# Reshaping a nanobody against a TetR-like helical surface

A surface that mixes oily and charged side chains poses a two-part problem. A binder must cover the nonpolar patches while giving nearby charges a partner, since stripping water from an unpaired charge is costly. The helical site studied here, on a TetR-like C-terminal domain-containing protein from *Micromonospora*, was such a surface.

Target sequence: TAWRDYARRHPGRYPAAQRVPDPADPEHVAAGRRALDTVYAILRGYGLTGDAAVDAARLFRSAVHGFITLEAAGGFGLPRGIDRSFDQLVAALDTAYRDWRS

Starting nanobody: QVQLVETGGGLVQAGGSLRLSCVASGGTDIILRVGWFRQAPGKERDFVAGILVLFGITYYQDSVKGRFTISRDNAKNTVYLQMNSLKPEDTAVYYCKALAVRLYPGVRPYHVWGRGTLVTVSS

In silico complex, binder last:
């Protein structure tokens, strides 16, 4: 659509790290489904299934969403590399999932 | 384990363009994020641009915003860095880095680096 094309050509009009997805776009829906399937595959590897997987997936989505939202709004104002902070987020999730109420 | 190979480096005049490629191979591990980093002589390796592969979200160091674009081609298992309006201060060895997840024999997130490709921007 014109808004997606505009955002891609003028990244300064949107936060530089974030695009606004078109929820009606079939590729956006398909990409979201693939991402969710990937998350559940990872969680299954930790032994998390059923209700535990739902809670764990919500943790993953909340943490990543929070990171993306804060990055887009310029919320990482301290002199610390954004890439390094994402690495620590993943490390924390790994610990949580490994120790998830066995 | 995922292996990364960078290509596309070379010598270019200021104002010119280059496209770097980071090709991932070597398994079925899940790649969560790919980043480009660069190291100029006598300096530390600095972040340039990153992409959260699952979500297609990109982010950039301020000094390259508007000039560099990171993108991916999942069919070729490749992440690109399109570098436009190059300046002599962009001269560096460019490295790609992946944050990947091994699922078997046990789940382990890990990092892997490519060997680097030299970009030289002459004035």
């Amino acid at each position: 659509t014109a808004w997606r094309d505009y955002a891609r050509r003028h990244p300064g009009r949107y936060p530089a790290a974030q695009r606004v997805p078109d929820p009606a776009d079939p590729e956006h829906v398909a990409a979201g489904r693939r991402a969710l399937d990937t998350v559940y595959a990872i969680l299954r590897g930790y032994g998390l299934t059923g209700d535990a997987a739902v809670d764990a997936a919500r943790l993953f989505r909340s943490a990543v969403h929070g990171f993306i939202t804060l990055e887009a709004a310029g919320g990482f104002g301290l002199p610390r590399g954004i890439d390094r902070s994402f690495d620590q987020l993943v490390a924390a999730l790994d610990t949580a999932y490994r120790d998830w109420r066995s | 384990q995922v292996q990364l190979v960078e290509t596309g480096g070379g010598l270019v005049q200021a104002g010119g363009s280059l496209r770097l490629s980071c090709v991932a191979s070597g398994g079925t591990d899940i790649i969560l994020r790919v980043g480009w980093f660069r190291q100029a002589p006598g300096k530390e390796r600095d972040f340039v641009a990153g992409i959260l592969v699952l979500f297609g979200i990109t982010y950039y160091q301020d000094s390259v915003k508007g000039r560099f674009t990171i993108s991916r081609d999942n069919a070729k298992n490749t992440v690109y860095l399109q570098m436009n309006s190059l300046k002599p201060e962009d001269t560096a060895v460019y490295y790609c880095k992946a944050l990947a997840v091994r699922l078997y024999p046990g789940v382990r997130p890990y990092h892997v680096w490519g060997r680097g490709t030299l970009v030289t921007v002459s004035s």

All structures were generated by a model, and all binding effects were computed from them rather than measured. Residues are numbered sequentially along each chain, without an antibody numbering scheme. Each design added swaps to the parent, meaning the best binder up to that point.

## Design 1: Leu52Tyr + Gly56Arg + His111Ser

These swaps improved predicted target engagement over the starting nanobody. In CDR2, Tyr52 kept leucine's packing against target Ile68 and Phe86 and added a hydrogen bond to target Glu71. Arg56 reached target Ala31, where glycine had made no steady contact. In CDR3, Ser111 only grazed target Asp87, which histidine had packed against, and the binder's Arg33 lost its salt bridge to that aspartate.

Tyrosine's ring and hydroxyl plausibly suited an oily patch with an acidic edge, although no swap was tested alone. This design became the parent.

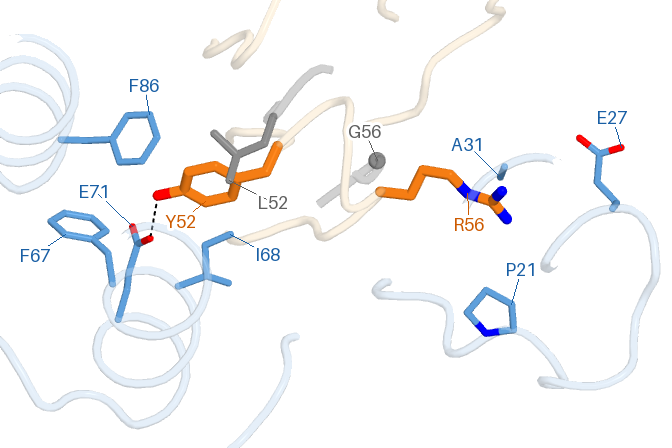
Leu52Tyr and Gly56Arg near target Ala31, Ile68, Glu71 and Phe86, with old side chains gray, new ones orange and target residues blue. Dashes in these pictures mark polar contacts in a single prediction; the discussion ignores those that don't recur across predictions.

## Design 2: Tyr52Phe + Leu54Ile + Leu103Pro

This set was likely to be highly detrimental to binding. Phe52 still packed against target Ile68 and Phe86 but had no hydroxyl to offer Glu71. Ile54 in CDR2 preserved the contacts with target Ala35, Thr38 and Phe60, while Pro103 in CDR3 left target Ile42 and merely brushed Gly45. Either the missing hydrogen bond or the lost packing could have mattered. The parent stayed.

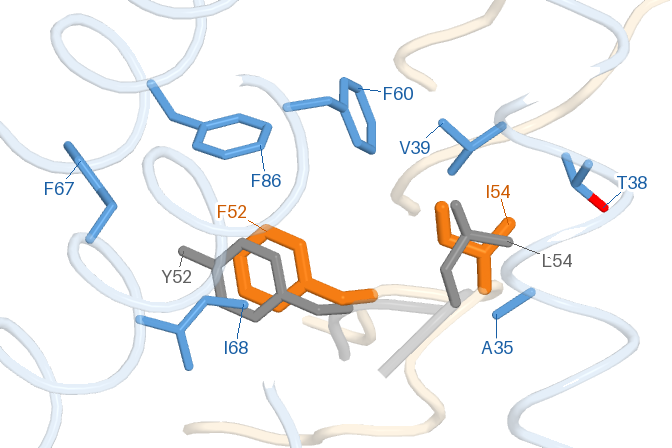
Leu54Ile and Tyr52Phe beside target Ala35, Thr38, Phe60, Ile68 and Phe86.

## Design 3: Phe55Val + Arg108Gly

With these swaps in the binder, predicted affinity rose. In CDR2, Phe55 had packed against target Phe60, Val64 and Ile68, whereas valine scarcely reached Ile68. In CDR3, Arg108 had sat close to target Arg98, and glycine left only glancing contacts in that area. Relief of repulsion between the positive charges may have outweighed the lost packing, or the large ring may have been dispensable. Both swaps were carried forward.

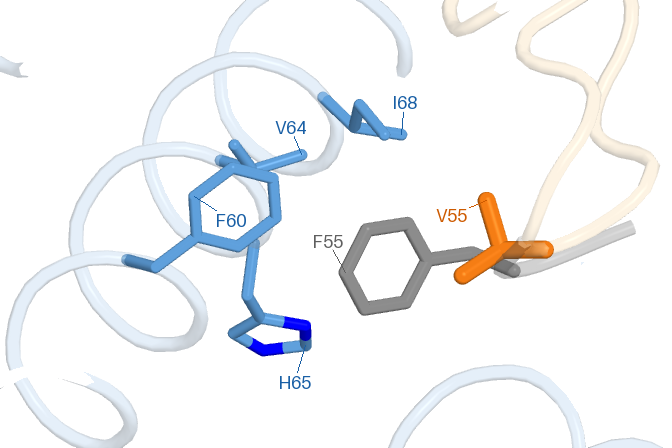
Phe55Val opposite target Phe60, Val64, His65 and Ile68.

## Design 4: Leu54Phe + Arg56Ser + Ile57Leu

These CDR2 swaps reduced modelled engagement. Position 54 moved from target Thr38 to Val64, and Leu57 kept the contact with target Ile68. In the parent, Arg56 had formed a salt bridge with target Glu27, despite also lying near target Arg34, but serine made no lasting contact. The lost charge pair and the displaced packing were both possible causes, and the swaps were dropped.

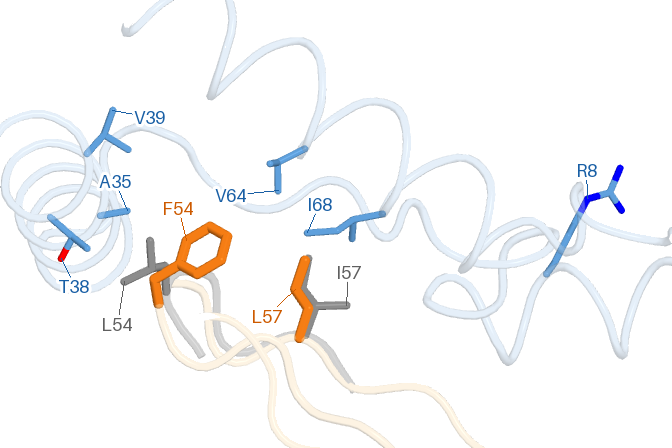
Leu54Phe and Ile57Leu near target Thr38, Val64 and Ile68.

## Design 5: Val101Phe + Leu103Tyr

This CDR3 pair was expected to weaken binding. Both original residues had packed against target Ile42. Phe101 kept that contact and added target Tyr46 and Val90, while Tyr103 shifted to target Ala41. Wider contact did not mean a better fit, perhaps because the rings were too bulky here. The parent was retained.

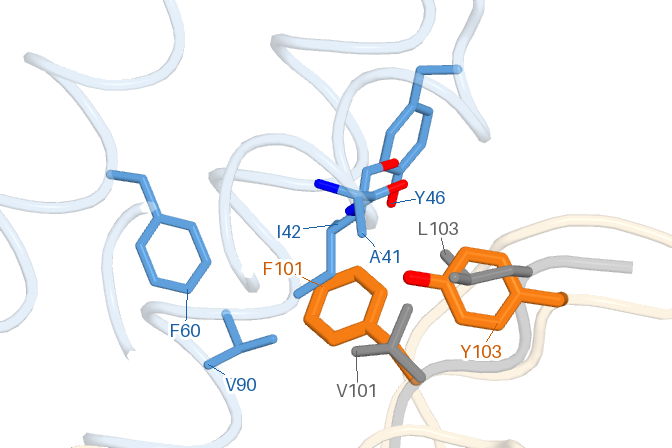
Val101Phe and Leu103Tyr around target Ala41, Ile42, Tyr46 and Val90.

## Design 6: Arg33Ser + Gly108Ser

When these serines went in, predicted affinity fell sharply, and the binder could not be placed reliably. In the parent, Arg33 of CDR1 had formed a salt bridge with target Asp83 and packed against Phe86, while Gly108 had only skimmed the target. Serine has neither arginine's charge nor its reach, which made position 33 the likelier cause. Neither swap was kept.

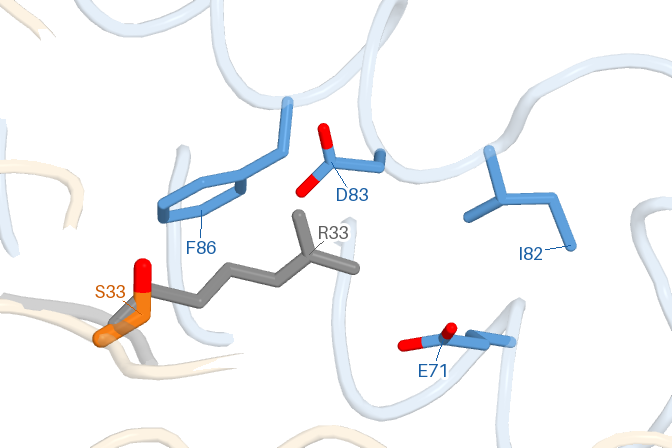
Arg33Ser, overlaid on the parent's pose, near target Asp83 and Phe86.

## Design 7: Arg33Ile + Tyr59Thr + Gly108Phe

Predicted engagement was greatly reduced, again with no trustworthy pose. Isoleucine could not replace Arg33's charge pairing with target Asp83. Threonine shortened the CDR2 side chain that had rested on target Glu71, and phenylalanine added bulk where Gly108 had lain near target Tyr46, Asp94 and Arg98. Any of these could have contributed, and the parent stood.

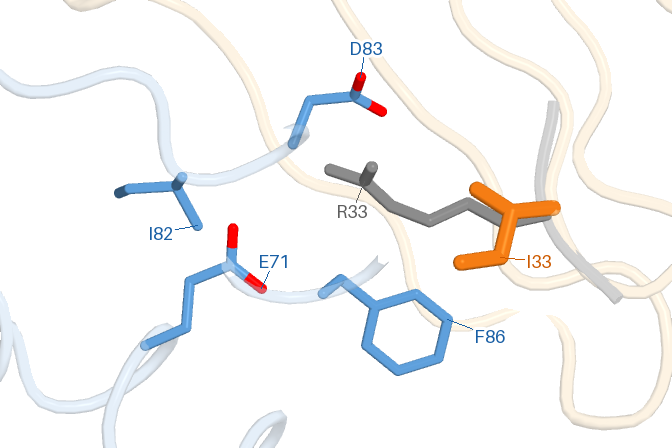
Arg33Ile, superimposed on the parent's pose, beside target Glu71, Asp83 and Phe86.

## Design 8: Tyr52Gln + Leu103Tyr

This pair was likely to harm binding severely, and its binding mode was uncertain. Glutamine can form hydrogen bonds but lacks the ring that had covered target Ile68 and Phe86. Leu103Tyr, which replaced a contact with target Ile42, had accompanied a smaller loss in Design 5, so suspicion fell mainly on Gln52. Both swaps were discarded.

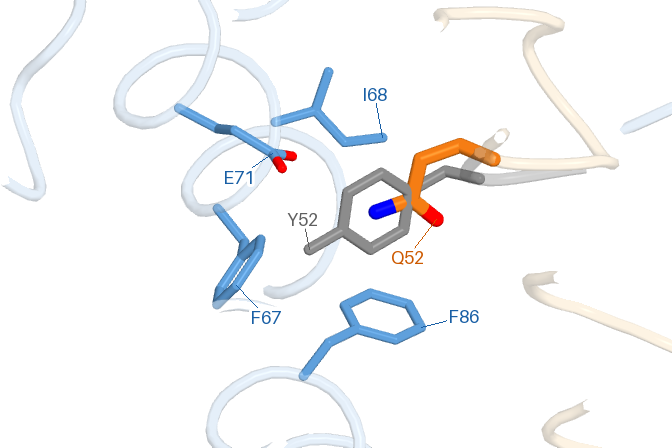
Tyr52Gln facing target Phe67, Ile68, Glu71 and Phe86.

## Design 9: Ile57Pro + Leu99Ile

With these swaps, computed affinity dropped steeply. Pro57 still touched target Ile68. In CDR3, Ile99 kept target Phe86 but traded Val90 for Asp87. The whole pose shifted, bringing the binder's Tyr59 to the backbone of target Ile68. Proline's rigidity or isoleucine's branching near the backbone may have disturbed the fit. The parent was unchanged.

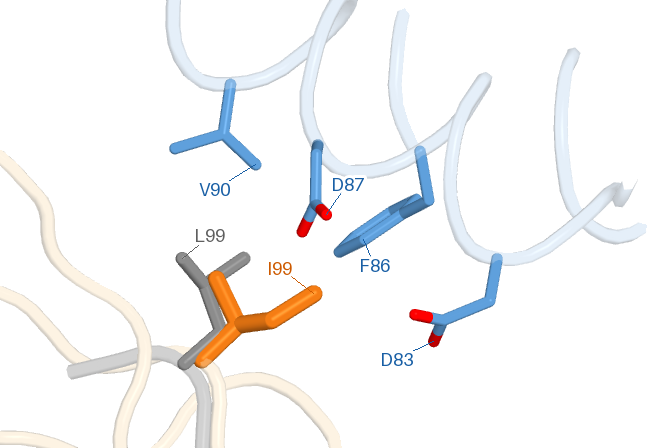
Leu99Ile among target Asp83, Phe86, Asp87 and Val90.

## Design 10: Arg33Lys + Val107Leu

These conservative swaps reduced predicted engagement. Lys33 preserved the contacts with target Asp83 and Phe86, and added a salt bridge to Asp87 and a hydrogen bond to the Asp83 backbone. In CDR3, Leu107 kept its packing on target Tyr46 and its backbone hydrogen bond to Arg98, but lost Gly45. The contacts did not readily explain the decline, and the pair was set aside.

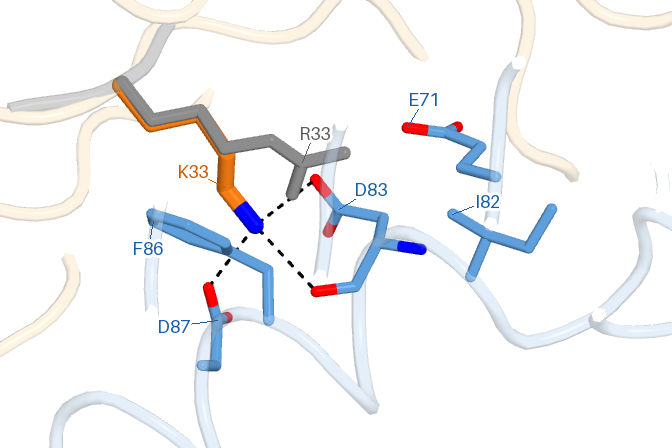
Arg33Lys near target Asp83, Phe86 and Asp87.

## Design 11: Arg33Lys + Lys97Arg + Leu99Lys

This trio was expected to be very damaging to binding, and no dependable pose emerged. In the parent, Lys97 of CDR3 had paired with target Asp83 and Asp87, while Leu99 had covered target Phe86 and Val90. Positions 33 and 97 stayed positive, but Lys99 put a charge where nonpolar packing had been, probably at a cost. The parent remained.

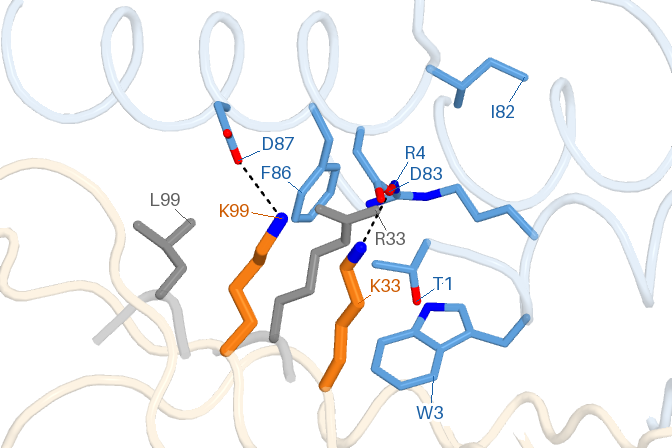
Arg33Lys and Leu99Lys shown with target Asp83, Phe86 and Asp87.

## Design 12: Ile30Val + Tyr59Asn

Putting these swaps into the binder raised predicted affinity. In CDR1, the smaller Val30 maintained packing against target Thr38 and Ile42. Asn59 replaced tyrosine's packing on target Glu71 with a hydrogen bond, a natural role for an amide beside a carboxylate. The binder's Arg56 also no longer lay close to target Arg34. Either polar change may have helped, and this design became the parent.

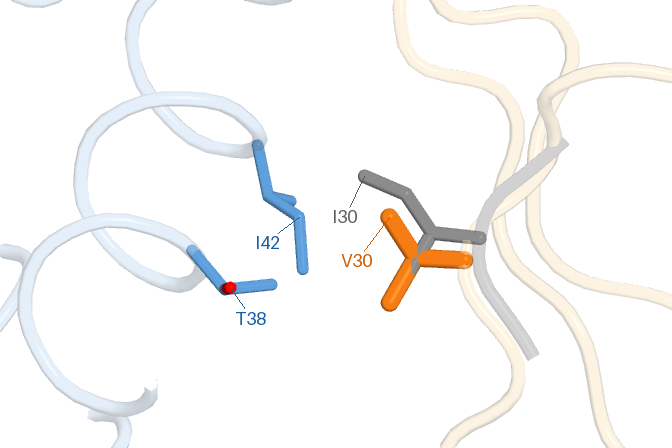
Ile30Val against target Thr38 and Ile42.

## Design 13: Tyr52Met + Val107Asp

Modelled engagement was much reduced. Met52 packed against target Phe67, Ile68 and Phe86 but lost the hydrogen bond to Glu71. Asp107 gave up valine's backbone hydrogen bond to target Arg98 and formed no salt bridge, despite the opposite charges. The binder's Leu54 also slipped off target Ala35 and Phe60, suggesting a wider loosening. The swaps were not kept.

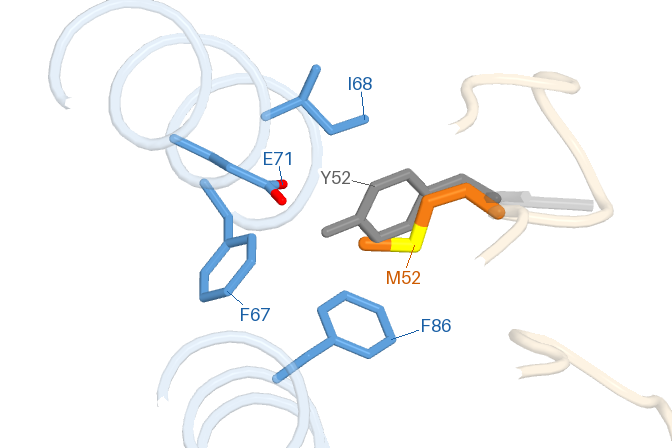
Tyr52Met beside target Phe67, Ile68, Glu71 and Phe86.

## Design 14: Asn59Gly + Tyr104Phe

This pair was likely to be strongly unfavorable for binding. Gly59 lost the hydrogen bond to target Glu71 and made no steady contact in its place. In CDR3, Phe104 lost only tyrosine's faint touch on target Gly45. Position 59 was the more evident explanation, although a structural role for Tyr104 remained possible. The parent held.

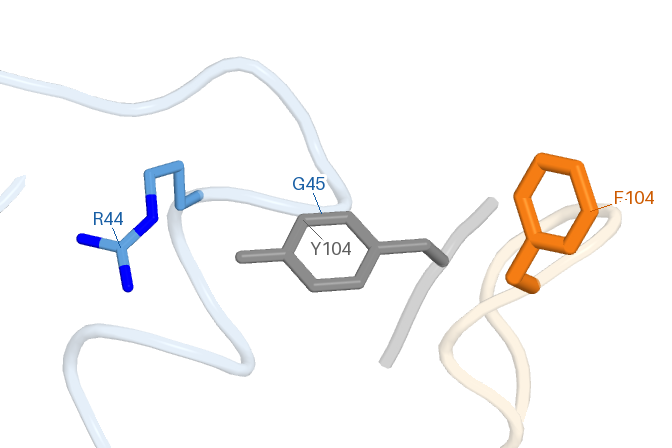
Tyr104Phe near target Arg44 and Gly45.

## Design 15: Leu54Phe + Gly106Ile + Pro109Ile

With these swaps, predicted affinity fell. Phe54 kept target Ala35 and Phe60 but, as in Design 4, lost Thr38. In CDR3, Ile106 lost glycine's slight contact with target Arg98, while Ile109 matched proline's packing on target Val90 and Asp94. Replacing glycine and proline may have reshaped the loop, and the binder's Val30 also left target Ile42. None of the swaps was retained.

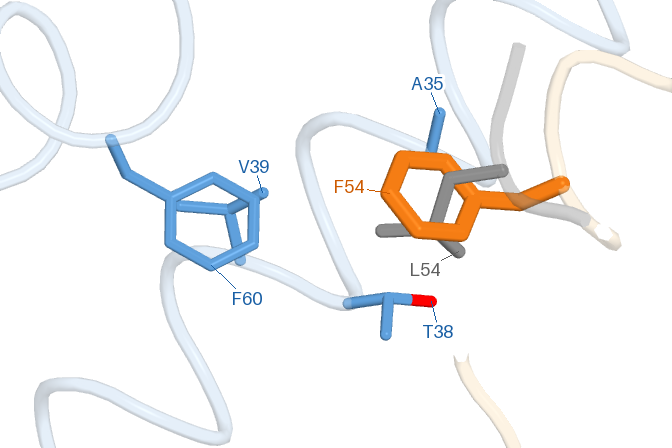
Leu54Phe by target Ala35, Thr38, Val39 and Phe60.

## Design 16: Val101Pro + Tyr104Gln

These swaps greatly reduced predicted engagement. Pro101 packed against target Ile42, which valine had only brushed in this parent, but the binder's Val30 lost that contact. Gln104 no longer grazed target Gly45. The binder's Arg102 came to rest on target Tyr46, close to Arg98, so a rearranged loop may have introduced charge repulsion. The parent was kept.

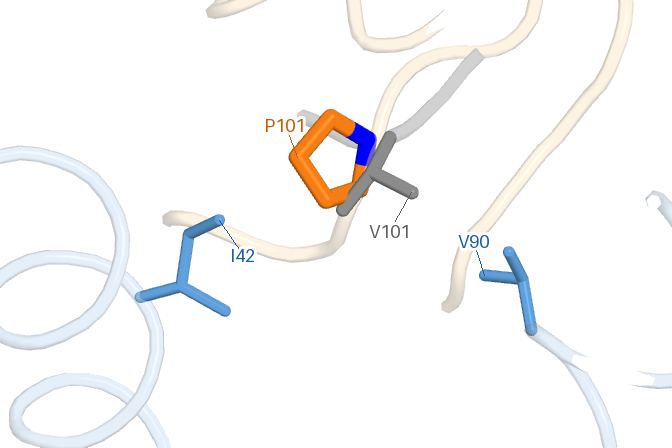
Val101Pro next to target Ile42 and Val90.

## The final binder

Design 12 was the best overall, with a confidently modelled interface and far better predicted binding than the start. It carried Ile30Val + Leu52Tyr + Phe55Val + Gly56Arg + Tyr59Asn + Arg108Gly + His111Ser.

Final sequence: QVQLVETGGGLVQAGGSLRLSCVASGGTDVILRVGWFRQAPGKERDFVAGIYVLVRITNYQDSVKGRFTISRDNAKNTVYLQMNSLKPEDTAVYYCKALAVRLYPGVGPYSVWGRGTLVTVSS

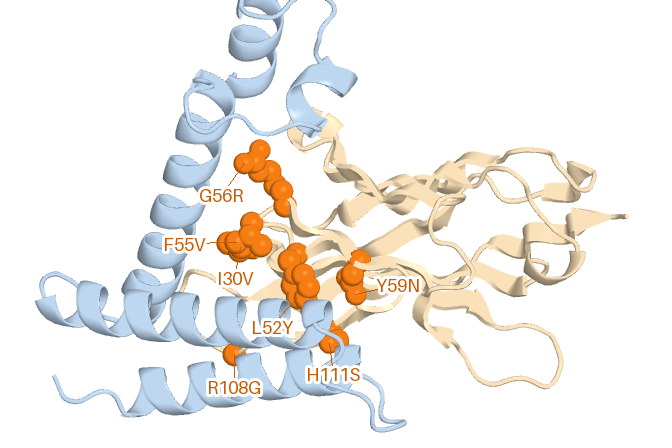
The final complex, with the target pale blue, the binder pale orange and side chains differing from the start shown as orange spheres.

## What this target wants

Because swaps always came in groups, preferences at single positions remained inferences. The predictions favored positive side chains at the target's acidic patch, with binder Arg33 pairing with Asp83, and Lys97 with both Asp83 and Asp87. They also favored hydrogen-bonding partners for target Glu71: Asn59, and Tyr52, whose ring covered target Ile68 and Phe86 as well.

On the nonpolar surfaces, the models preferred medium-sized aliphatic residues. Binder Val30 and Leu103 met target Ile42, Leu54 covered Ala35, Thr38 and Phe60, Ile57 met Ile68, and Leu99 covered Phe86 and Val90. Near target Arg98, they favored Val107 with its backbone hydrogen bond and a glycine at 108.

The predictions argued against removing the charge at binder position 33, replacing Tyr52, adding charge at 99 or bringing arginine near target Arg98. Aromatic rings at 54, 101 or 103 and new prolines in the loops also appeared only in designs predicted to bind more weakly.